Edits to an antibody Fv against a Burkholderia DUF2384 domain-containing protein

The target was a DUF2384 domain-containing protein from Burkholderia, possibly a single domain of it.

Target sequence: MPIVSAQHFAAALHIDMQTLARLAHVHRNTISRLPGAESVQKYLRDALRVIRAATDISGDIRSTLFWYRNDPLPTFGYKTAEELISEGRTEDLLRYC

Starting Fv, numbered sequentially along each chain: VH: EVKLVESEGGLVQPGSSMKFSCTASGFTFILSLMAWVRQVPGKGLEWVANIEGLKGKTDYLDSLKSRFIISRDNAKNILYLQMSSLKSEDTATYYCARLTPPYTLTYWGQGTTLTVSS VL: DIVMTQSQKFMSTSVGDRVSVTCKASQNIGNKLAWYQQKPGQSPKALIYSASTRLSGVPDRFTGSGSGTDFTLTINNVQSEDLAYFCQQFYESTFTFGGGTKLEIK

Folding the sequences together gives this model.
């Protein structure tokens, strides 16, 4: 599978690498030294799948990126999409979209 | 620029029904958590209800859930509040608002006044 | 239910003063606290979220502090348009507001 750039992902979401590491449950050194690590890549792919699904609905990638990080979802106890993916609930969120 | 514009308020008698609308622009309404908040003249703010963007899950102030219905039209970017069996204590200014993270009402309409009086 | 108490409904102050508005939660809410300003005849305006983070465009004379149950909004250099301040919590799917504190400028 193609390697997703952690740096490009972080830049698009305006987050630093320490935040990305926390969300993916890895040490930040893992991202810099092993960007193709499966734990990092699984998180990035899961996030991109949800962002794509929501963008298909919204028609606007910028609004979707804001929503992904920021909008609490009452269906999921007011957690954000970002939090839900970090918790391993990507499939629940995809069905929600 | 985010804009939230409530419909005109009114004077109604106790027991009547009233429906407010709020027209939204400048953001992706279908994704957004929207709320109604009210304020009795000279007093504090009270959360009334909110409604989720995609699935439309609603939550209400418990004391109002039997009489108030929040709804939305995502095609028209309109938020609604249907109020029935109105009482004098429902007299207030009602605000349409967008809830943004973290858990804060950062965008508010201008407010619309309901007066429930004989 | 979580009750938010603003114990002073009115506070007298003067232009240029430093004022502290307090808010107490009936249980630990972490940092899930926002502050709003409301001028007469206007809708509320959010100032602070997560207890201490200013929203974009809010002057740095507004400072939020505290966590758990005790929260403070500090207003430096009070100005004539600073009138009413409300705290608001969100915890476990509920929103509640404090009763508000109105500054009386003398």
């Amino acid at each position: 599978m193609p390697i997703v750039s952690a740096q490009h992902f972080a830049a698009a979401l305006h987050i630093d690498m320490q935040t990305l590491a926390r969300l993916a449950h890895v040490h930040r050194n893992t991202i810099s030294r092993l960007p193709g690590a499966e734990s990092v890549q699984k998180y990035l792919r899961d996030a991109l799948r949800v962002i794509r699904a929501a963008t298909d609905i919204s028609g606007d990638i910028r609004s979707t990126l804001f929503w992904y990080r920021n909008d609490p979802l009452p269906t999921f106890g007011y957690k954000t999409a970002e939090e839900l993916i970090s918790e391993g609930r990507t499939e629940d969120l995809l069905r929600y979209c | 620029e985010v804009k939230l514009v409530e419909s005109e308020g009114g004077l109604v008698q106790p027991g009547s029904s009233m429906k407010f609308s709020c027209t939204a622009s400048g953001f992706t309404f279908i994704l957004s958590l929207m709320a109604w908040v009210r304020q009795v003249p000279g007093k504090g703010l009270e959360w009334v209800a909110n409604i989720e963007g995609l699935k439309g899950k609603t939550d209400y102030l418990d004391s109002l859930k039997s009489r108030f219905i929040i709804s939305r039209d995502n095609a028209k970017n309109i938020l609604y509040l249907q109020m029935s069996s109105l009482k004098s204590e429902d007299t207030a200014t009602y605000y349409c608002a967008r809830l943004t993270p973290p858990y804060t009402l950062t965008y508010w309409g201008q407010g619309t006044t309901l007066t429930v009086s004989s | 239910d979580i009750v938010m108490t603003q114990s002073q409904k009115f506070m007298s102050t003067s232009v240029g003063d430093r004022v502290s508005v307090t808010c107490k939660a009936s249980q630990n809410i972490g940092n899930k606290l926002a502050w709003y300003q409301q001028k007469p005849g206007q809708s509320p305006k959010a100032l602070i979220y997560s207890a201490s983070t200013r929203l974009s465009g809010v002057p740095d004379r507004f400072t939020g502090s505290g966590s758990g149950t005790d929260f403070t909004l500090t207003i430096n250099n009070v100005q004539s348009e600073d009138l009413a301040y409300f705290c608001q919590q969100f915890y476990e799917s509920t929103f509640t507001f404090g009763g508000g504190t109105k500054l009386e400028i003398k």

All structures here, and every gain, loss or tie, were estimated by computation rather than measured.

The first step combined heavy-chain T28E, K55V and K57I, and was expected to hurt badly. In the starting design, T28 had hydrogen-bonded to target S63 and touched S58, while the two lysines of CDR-H2 lay against target Y96 and P74. Shorter, branched side chains may have failed to reach those rings, but the variant had no reliable pose and no single edit could be blamed.

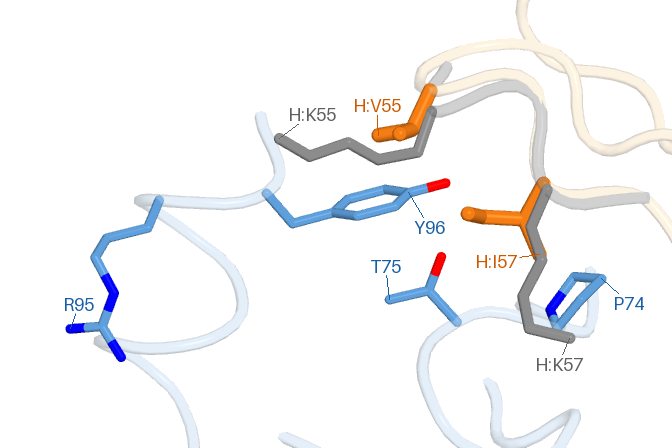
Heavy-chain K55V and K57I overlaid on the earlier pose near target P74, T75 and Y96, with old side chains gray, new ones orange and target residues blue. Here and below, any dashes link polar atoms that lie close in one sampled model; some don't hold up in repeat predictions, and the text doesn't count them.

Heavy-chain E52F, made alone, was far inferior by the score. The glutamate had rested against target P74 and Y96 and hydrogen-bonded to Y96 and to both the side chain and backbone of T75. Phenylalanine could form none of these bonds, which probably contributed to the loss of a dependable pose.

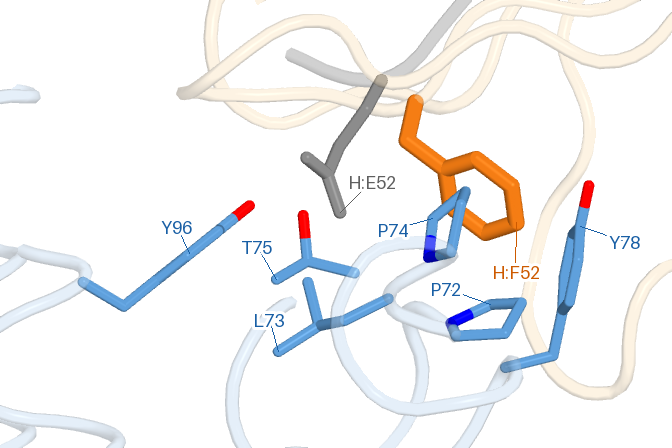
Heavy-chain E52F overlaid on the earlier pose beside target P74, T75 and Y96.

Heavy-chain L31Y was expected to hurt severely. This CDR-H1 leucine had packed against S58 and W67 on the target's helices. The tyrosine variant could not be placed with confidence, perhaps because a long, rigid ring did not fit the same space.

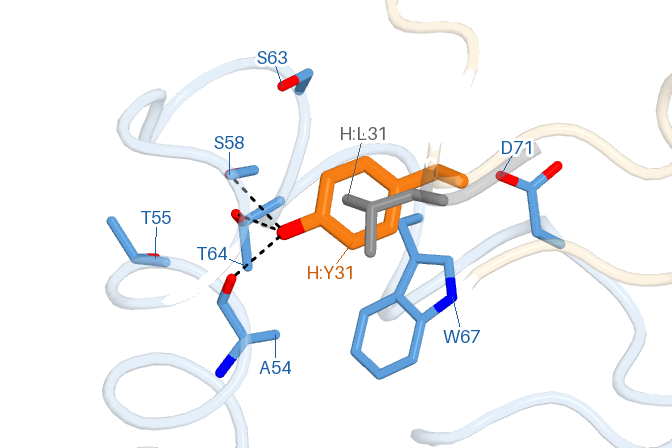
Heavy-chain L31Y near target S58, S63 and W67.

Pairing heavy-chain E52I with Y103A gave a design much inferior to the working design by the score, which was still the starting one. Isoleucine removed the hydrogen-bonding group at 52. Alanine removed a CDR-H3 ring that had covered target P72 and Y78 and bonded to the Y78 backbone. Either loss could have accounted for the uncertain docking.

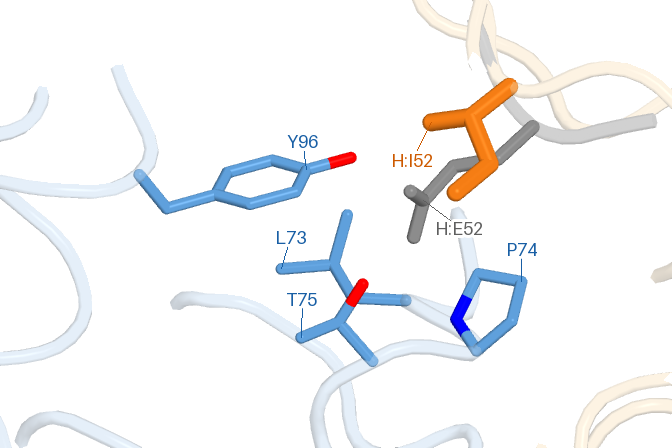
Heavy-chain E52I beside target P74, T75 and Y96.

The next step, heavy-chain E52V, D59M and Y103M, was expected to hurt greatly. All three original side chains had made hydrogen bonds to one target loop, E52 at T75 and the other two at Y78. No convincing pose emerged, suggesting that nonpolar replacements could not stand in for this set of polar contacts.

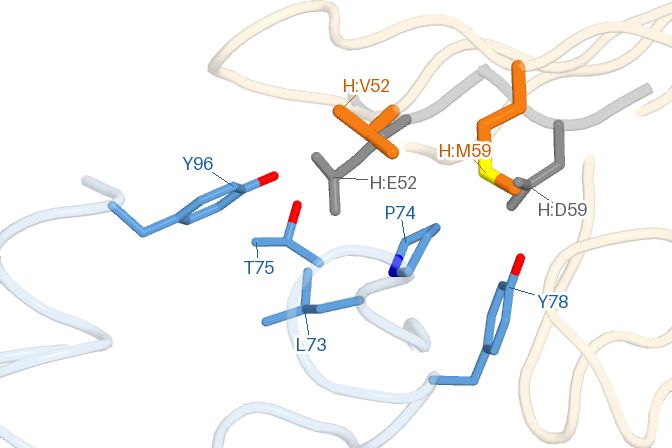
Heavy-chain E52V and D59M near target T75, Y78 and Y96.

Heavy-chain L54V, L99R and Y103K together were far inferior by the score. L54 had touched target I57 and Y96, while L99 and Y103 both lay on target P72. The edits shortened one hydrophobic side chain and put two positive charges by a proline ring, plausibly a poor match, although the model was too uncertain to show new contacts.

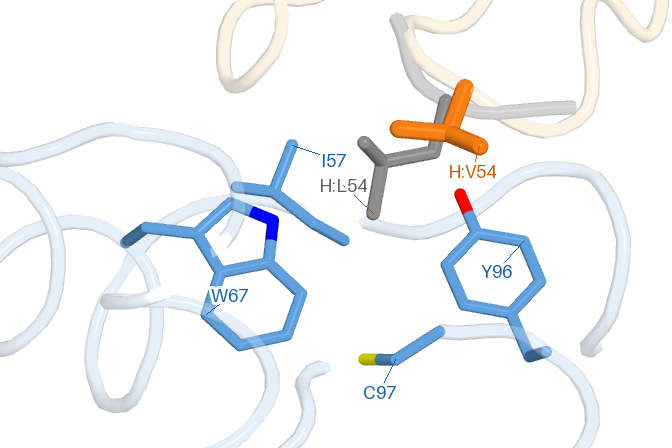
Heavy-chain L54V overlaid on the earlier pose near target I57, W67 and Y96.

With heavy-chain E52K and L99A, the design was expected to suffer heavily. Lysine could not accept hydrogen bonds from target T75 as glutamate could, and alanine offered little to pack against target P72. The pose was unreliable, and the two effects could not be separated.

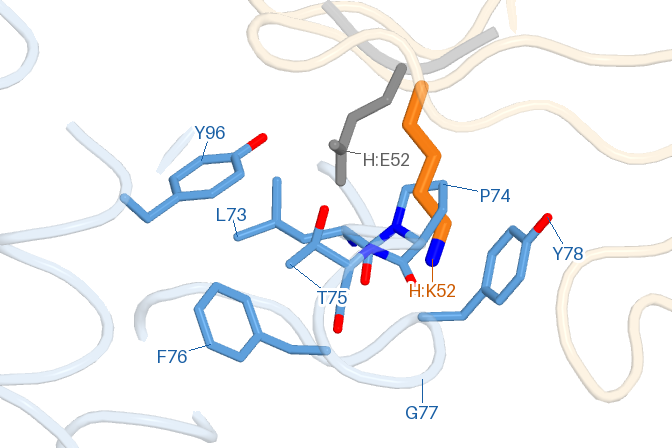
Heavy-chain E52K overlaid on the earlier pose beside target P74, T75 and Y96.

Heavy-chain T28F and L33W, with light-chain F90Y, proved greatly inferior by the score. Heavy-chain T28 had bonded to target S63, heavy-chain L33 had nestled among target P72, P74 and Y78, and light-chain F90 had leaned on that same Y78. Every replacement was larger, so crowding was a possible cause, but there was no trustworthy pose to check.

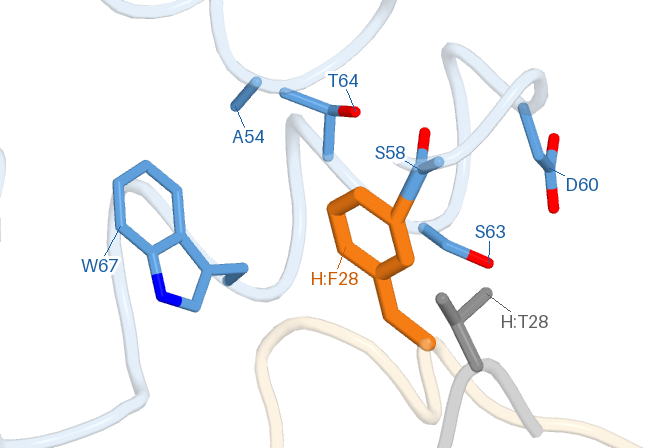
Heavy-chain T28F near target S58, D60 and S63.

Heavy-chain L54I with T100I was expected to help, and the pair entered the working design. I54 kept the leucine's contacts with target I57 and Y96 and also reached W67. In CDR-H3, T100 had made no lasting contact, whereas I100 packed against target F66. Elsewhere, heavy-chain L31 picked up target S63 and heavy-chain K57 picked up T75. Added hydrophobic packing on aromatic rings was a likely reason for the gain, though neither edit was tested alone.

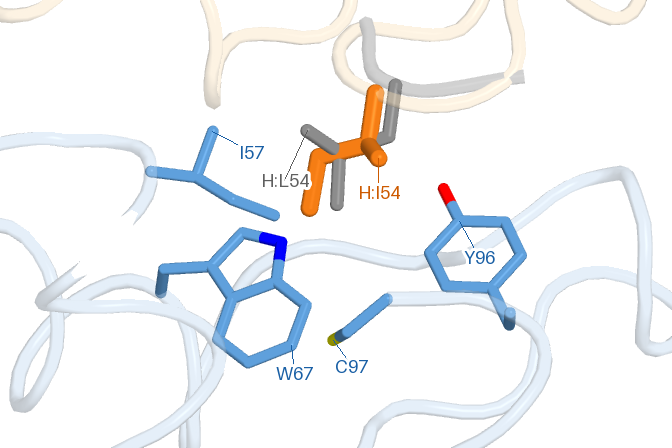
Heavy-chain L54I among target I57, W67 and Y96.

On that background, heavy-chain P101T was superior by the score and was kept. The proline had touched target F66 and N70. Threonine packed against target N70, P72 and T80, and its backbone hydrogen-bonded to the backbone of N70. Proline lacks an amide hydrogen and restricts the chain, so replacing it may have allowed this pairing. Heavy-chain L33 also gained a backbone hydrogen bond with target D71, and heavy-chain R98 formed a salt bridge to D71 and touched F66.

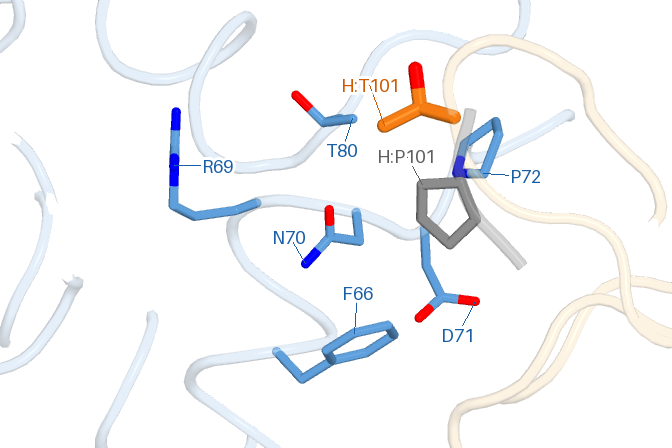
Heavy-chain P101T beside target N70, P72 and T80.

Heavy-chain T28A, I54L and Y103F together came out about level by the score, leaving the working design unchanged. A28 lost the hydrogen bond to target S63 and only grazed S58 and S63. L54 traded target W67 for C97 while holding I57 and Y96. F103 still covered target P72 and Y78 but no longer bonded to the Y78 backbone. This suggested that the ring at 103 mattered more than its hydroxyl.

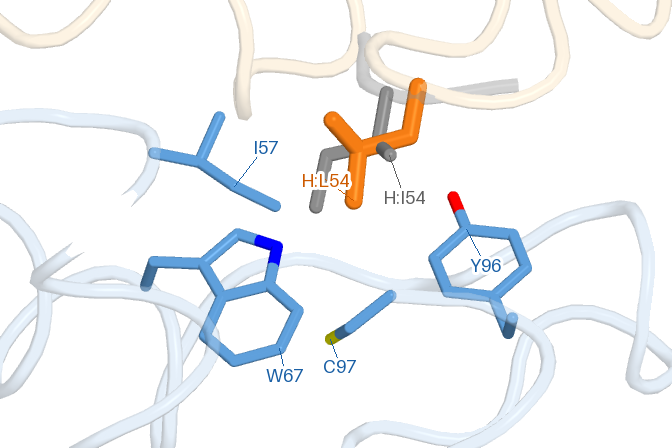
Heavy-chain I54L among target I57, W67, Y96 and C97.

Heavy-chain T28A by itself was expected neither to help nor to hurt, and was not adopted. The alanine again gave up the bond to target S63 and most of the contact with S58 and S63, while heavy-chain L31 gained a contact with target T64. The threonine's hydrogen bond therefore seemed dispensable.

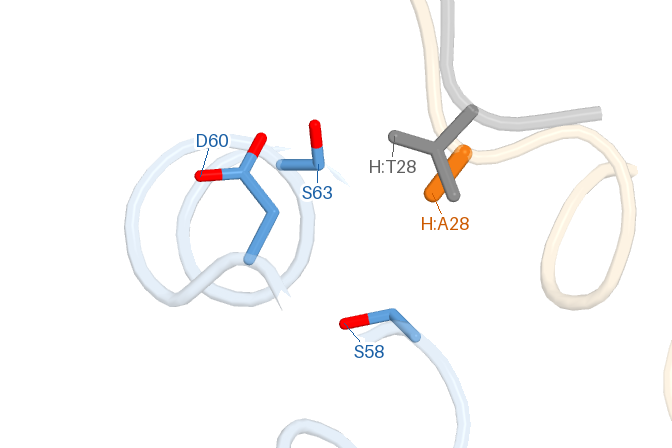
Heavy-chain T28A near target S58, D60 and S63.

A large setback was expected from heavy-chain L31E, L33I and L99R. These leucines had supplied nonpolar packing, L31 on target S58, S63 and W67, L33 on P72, P74 and Y78, and L99 on P72. Burying charges at 31 and 99 may have been costly, and isoleucine changed the shape at 33. Without a credible pose, their shares remained unknown.

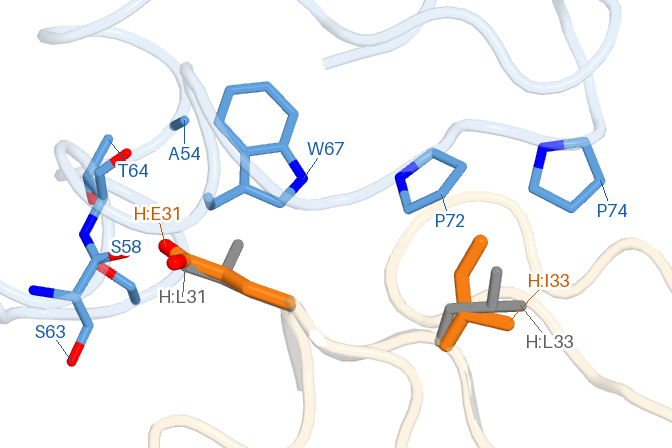
Heavy-chain L31E and L33I overlaid on the earlier pose near target S58, W67, P72 and P74.

Heavy-chain T28A, S32M and I54L were together superior by the score, and all were carried forward. S32 had only brushed target D71, but the long, flexible methionine packed against target S63, W67 and D71. A28 bonded to target S63 through its backbone, and L54 again exchanged W67 for C97. Heavy-chain L31 added packing on target T64, and heavy-chain D59 on Y78. The gain came despite heavy-chain E52 losing its bond to target Y96 and heavy-chain R98 losing its hold on target D71 and F66. Since T28A and I54L had appeared in neutral steps, M32 was the likeliest contributor, but it was never isolated.

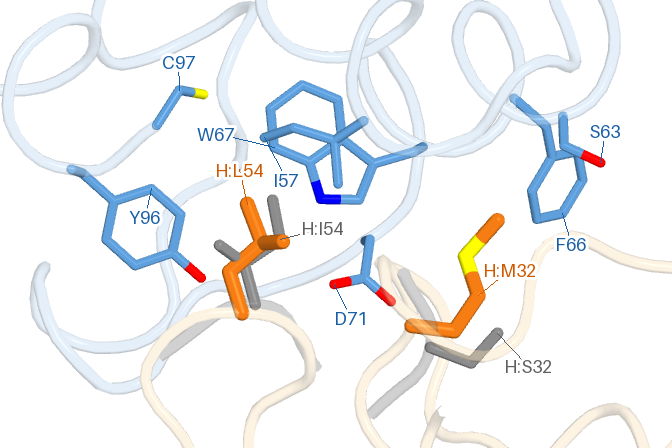
Heavy-chain I54L and S32M near target I57, S63, W67, D71 and Y96.

Heavy-chain E52D was expected to hurt and was dropped. Aspartate still touched target P74 and Y96, kept the bond to the T75 side chain and gained one to Y96. However, it lost the packing on T75 and the bond to its backbone. Heavy-chain K57 now touched target T75, while heavy-chain A28 and M32 lost contact with target S63. The charge was unchanged, so the glutamate's extra reach appeared to matter.

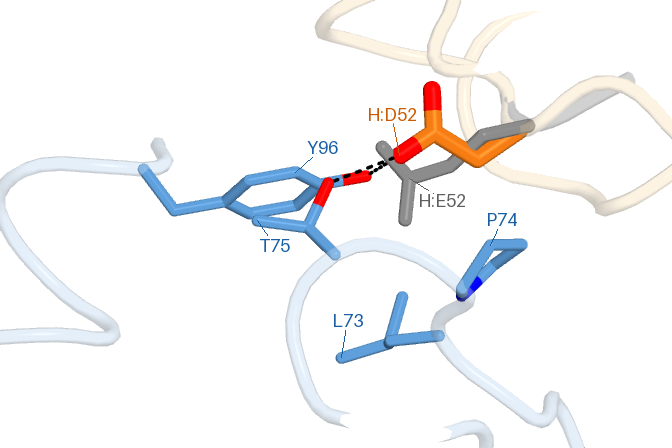
Heavy-chain E52D beside target P74, T75 and Y96.

The best design overall carried heavy-chain T28A, S32M, T100I and P101T, with position 54 back at leucine and the light chain unchanged. It was far superior to the start by the score, and its interface was modelled with confidence.

Final Fv: VH: EVKLVESEGGLVQPGSSMKFSCTASGFAFILMLMAWVRQVPGKGLEWVANIEGLKGKTDYLDSLKSRFIISRDNAKNILYLQMSSLKSEDTATYYCARLITPYTLTYWGQGTTLTVSS VL: DIVMTQSQKFMSTSVGDRVSVTCKASQNIGNKLAWYQQKPGQSPKALIYSASTRLSGVPDRFTGSGSGTDFTLTINNVQSEDLAYFCQQFYESTFTFGGGTKLEIK

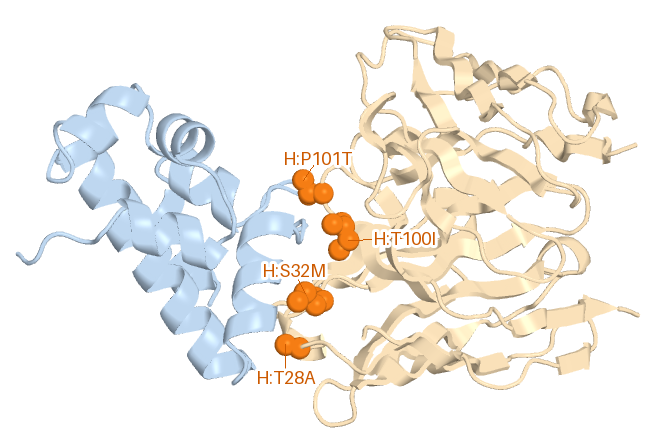
The whole final complex, with the target pale blue, the binder pale orange and side chains that differ from the start as orange spheres.

On the target loop from P72 to Y78, the predictions favored nonpolar packing combined with well-placed hydrogen bonds. Heavy-chain L33, L99 and an aromatic ring at 103 covered P72 and Y78, with light-chain F90 and S93 also against Y78 and heavy-chain N50 and D59 bonding to it. Heavy-chain 52 called for glutamate, long enough to reach the backbone of target T75. Every variant that replaced it fared worse.

On the target's helices, the predictions favored aliphatic side chains: heavy-chain L31 and M32 against W67, leucine or isoleucine at heavy-chain 54 against I57 and Y96, and heavy-chain I100 against F66. Threonine was preferred to proline at heavy-chain 101, where the backbone paired with target N70, and either threonine or alanine served at heavy-chain 28. The changes to avoid were a tyrosine at heavy-chain 31 and, on the weaker evidence of combined edits, charges at heavy-chain 31 or 99, bulky rings at 28 or 33, and loss of the ring at 103.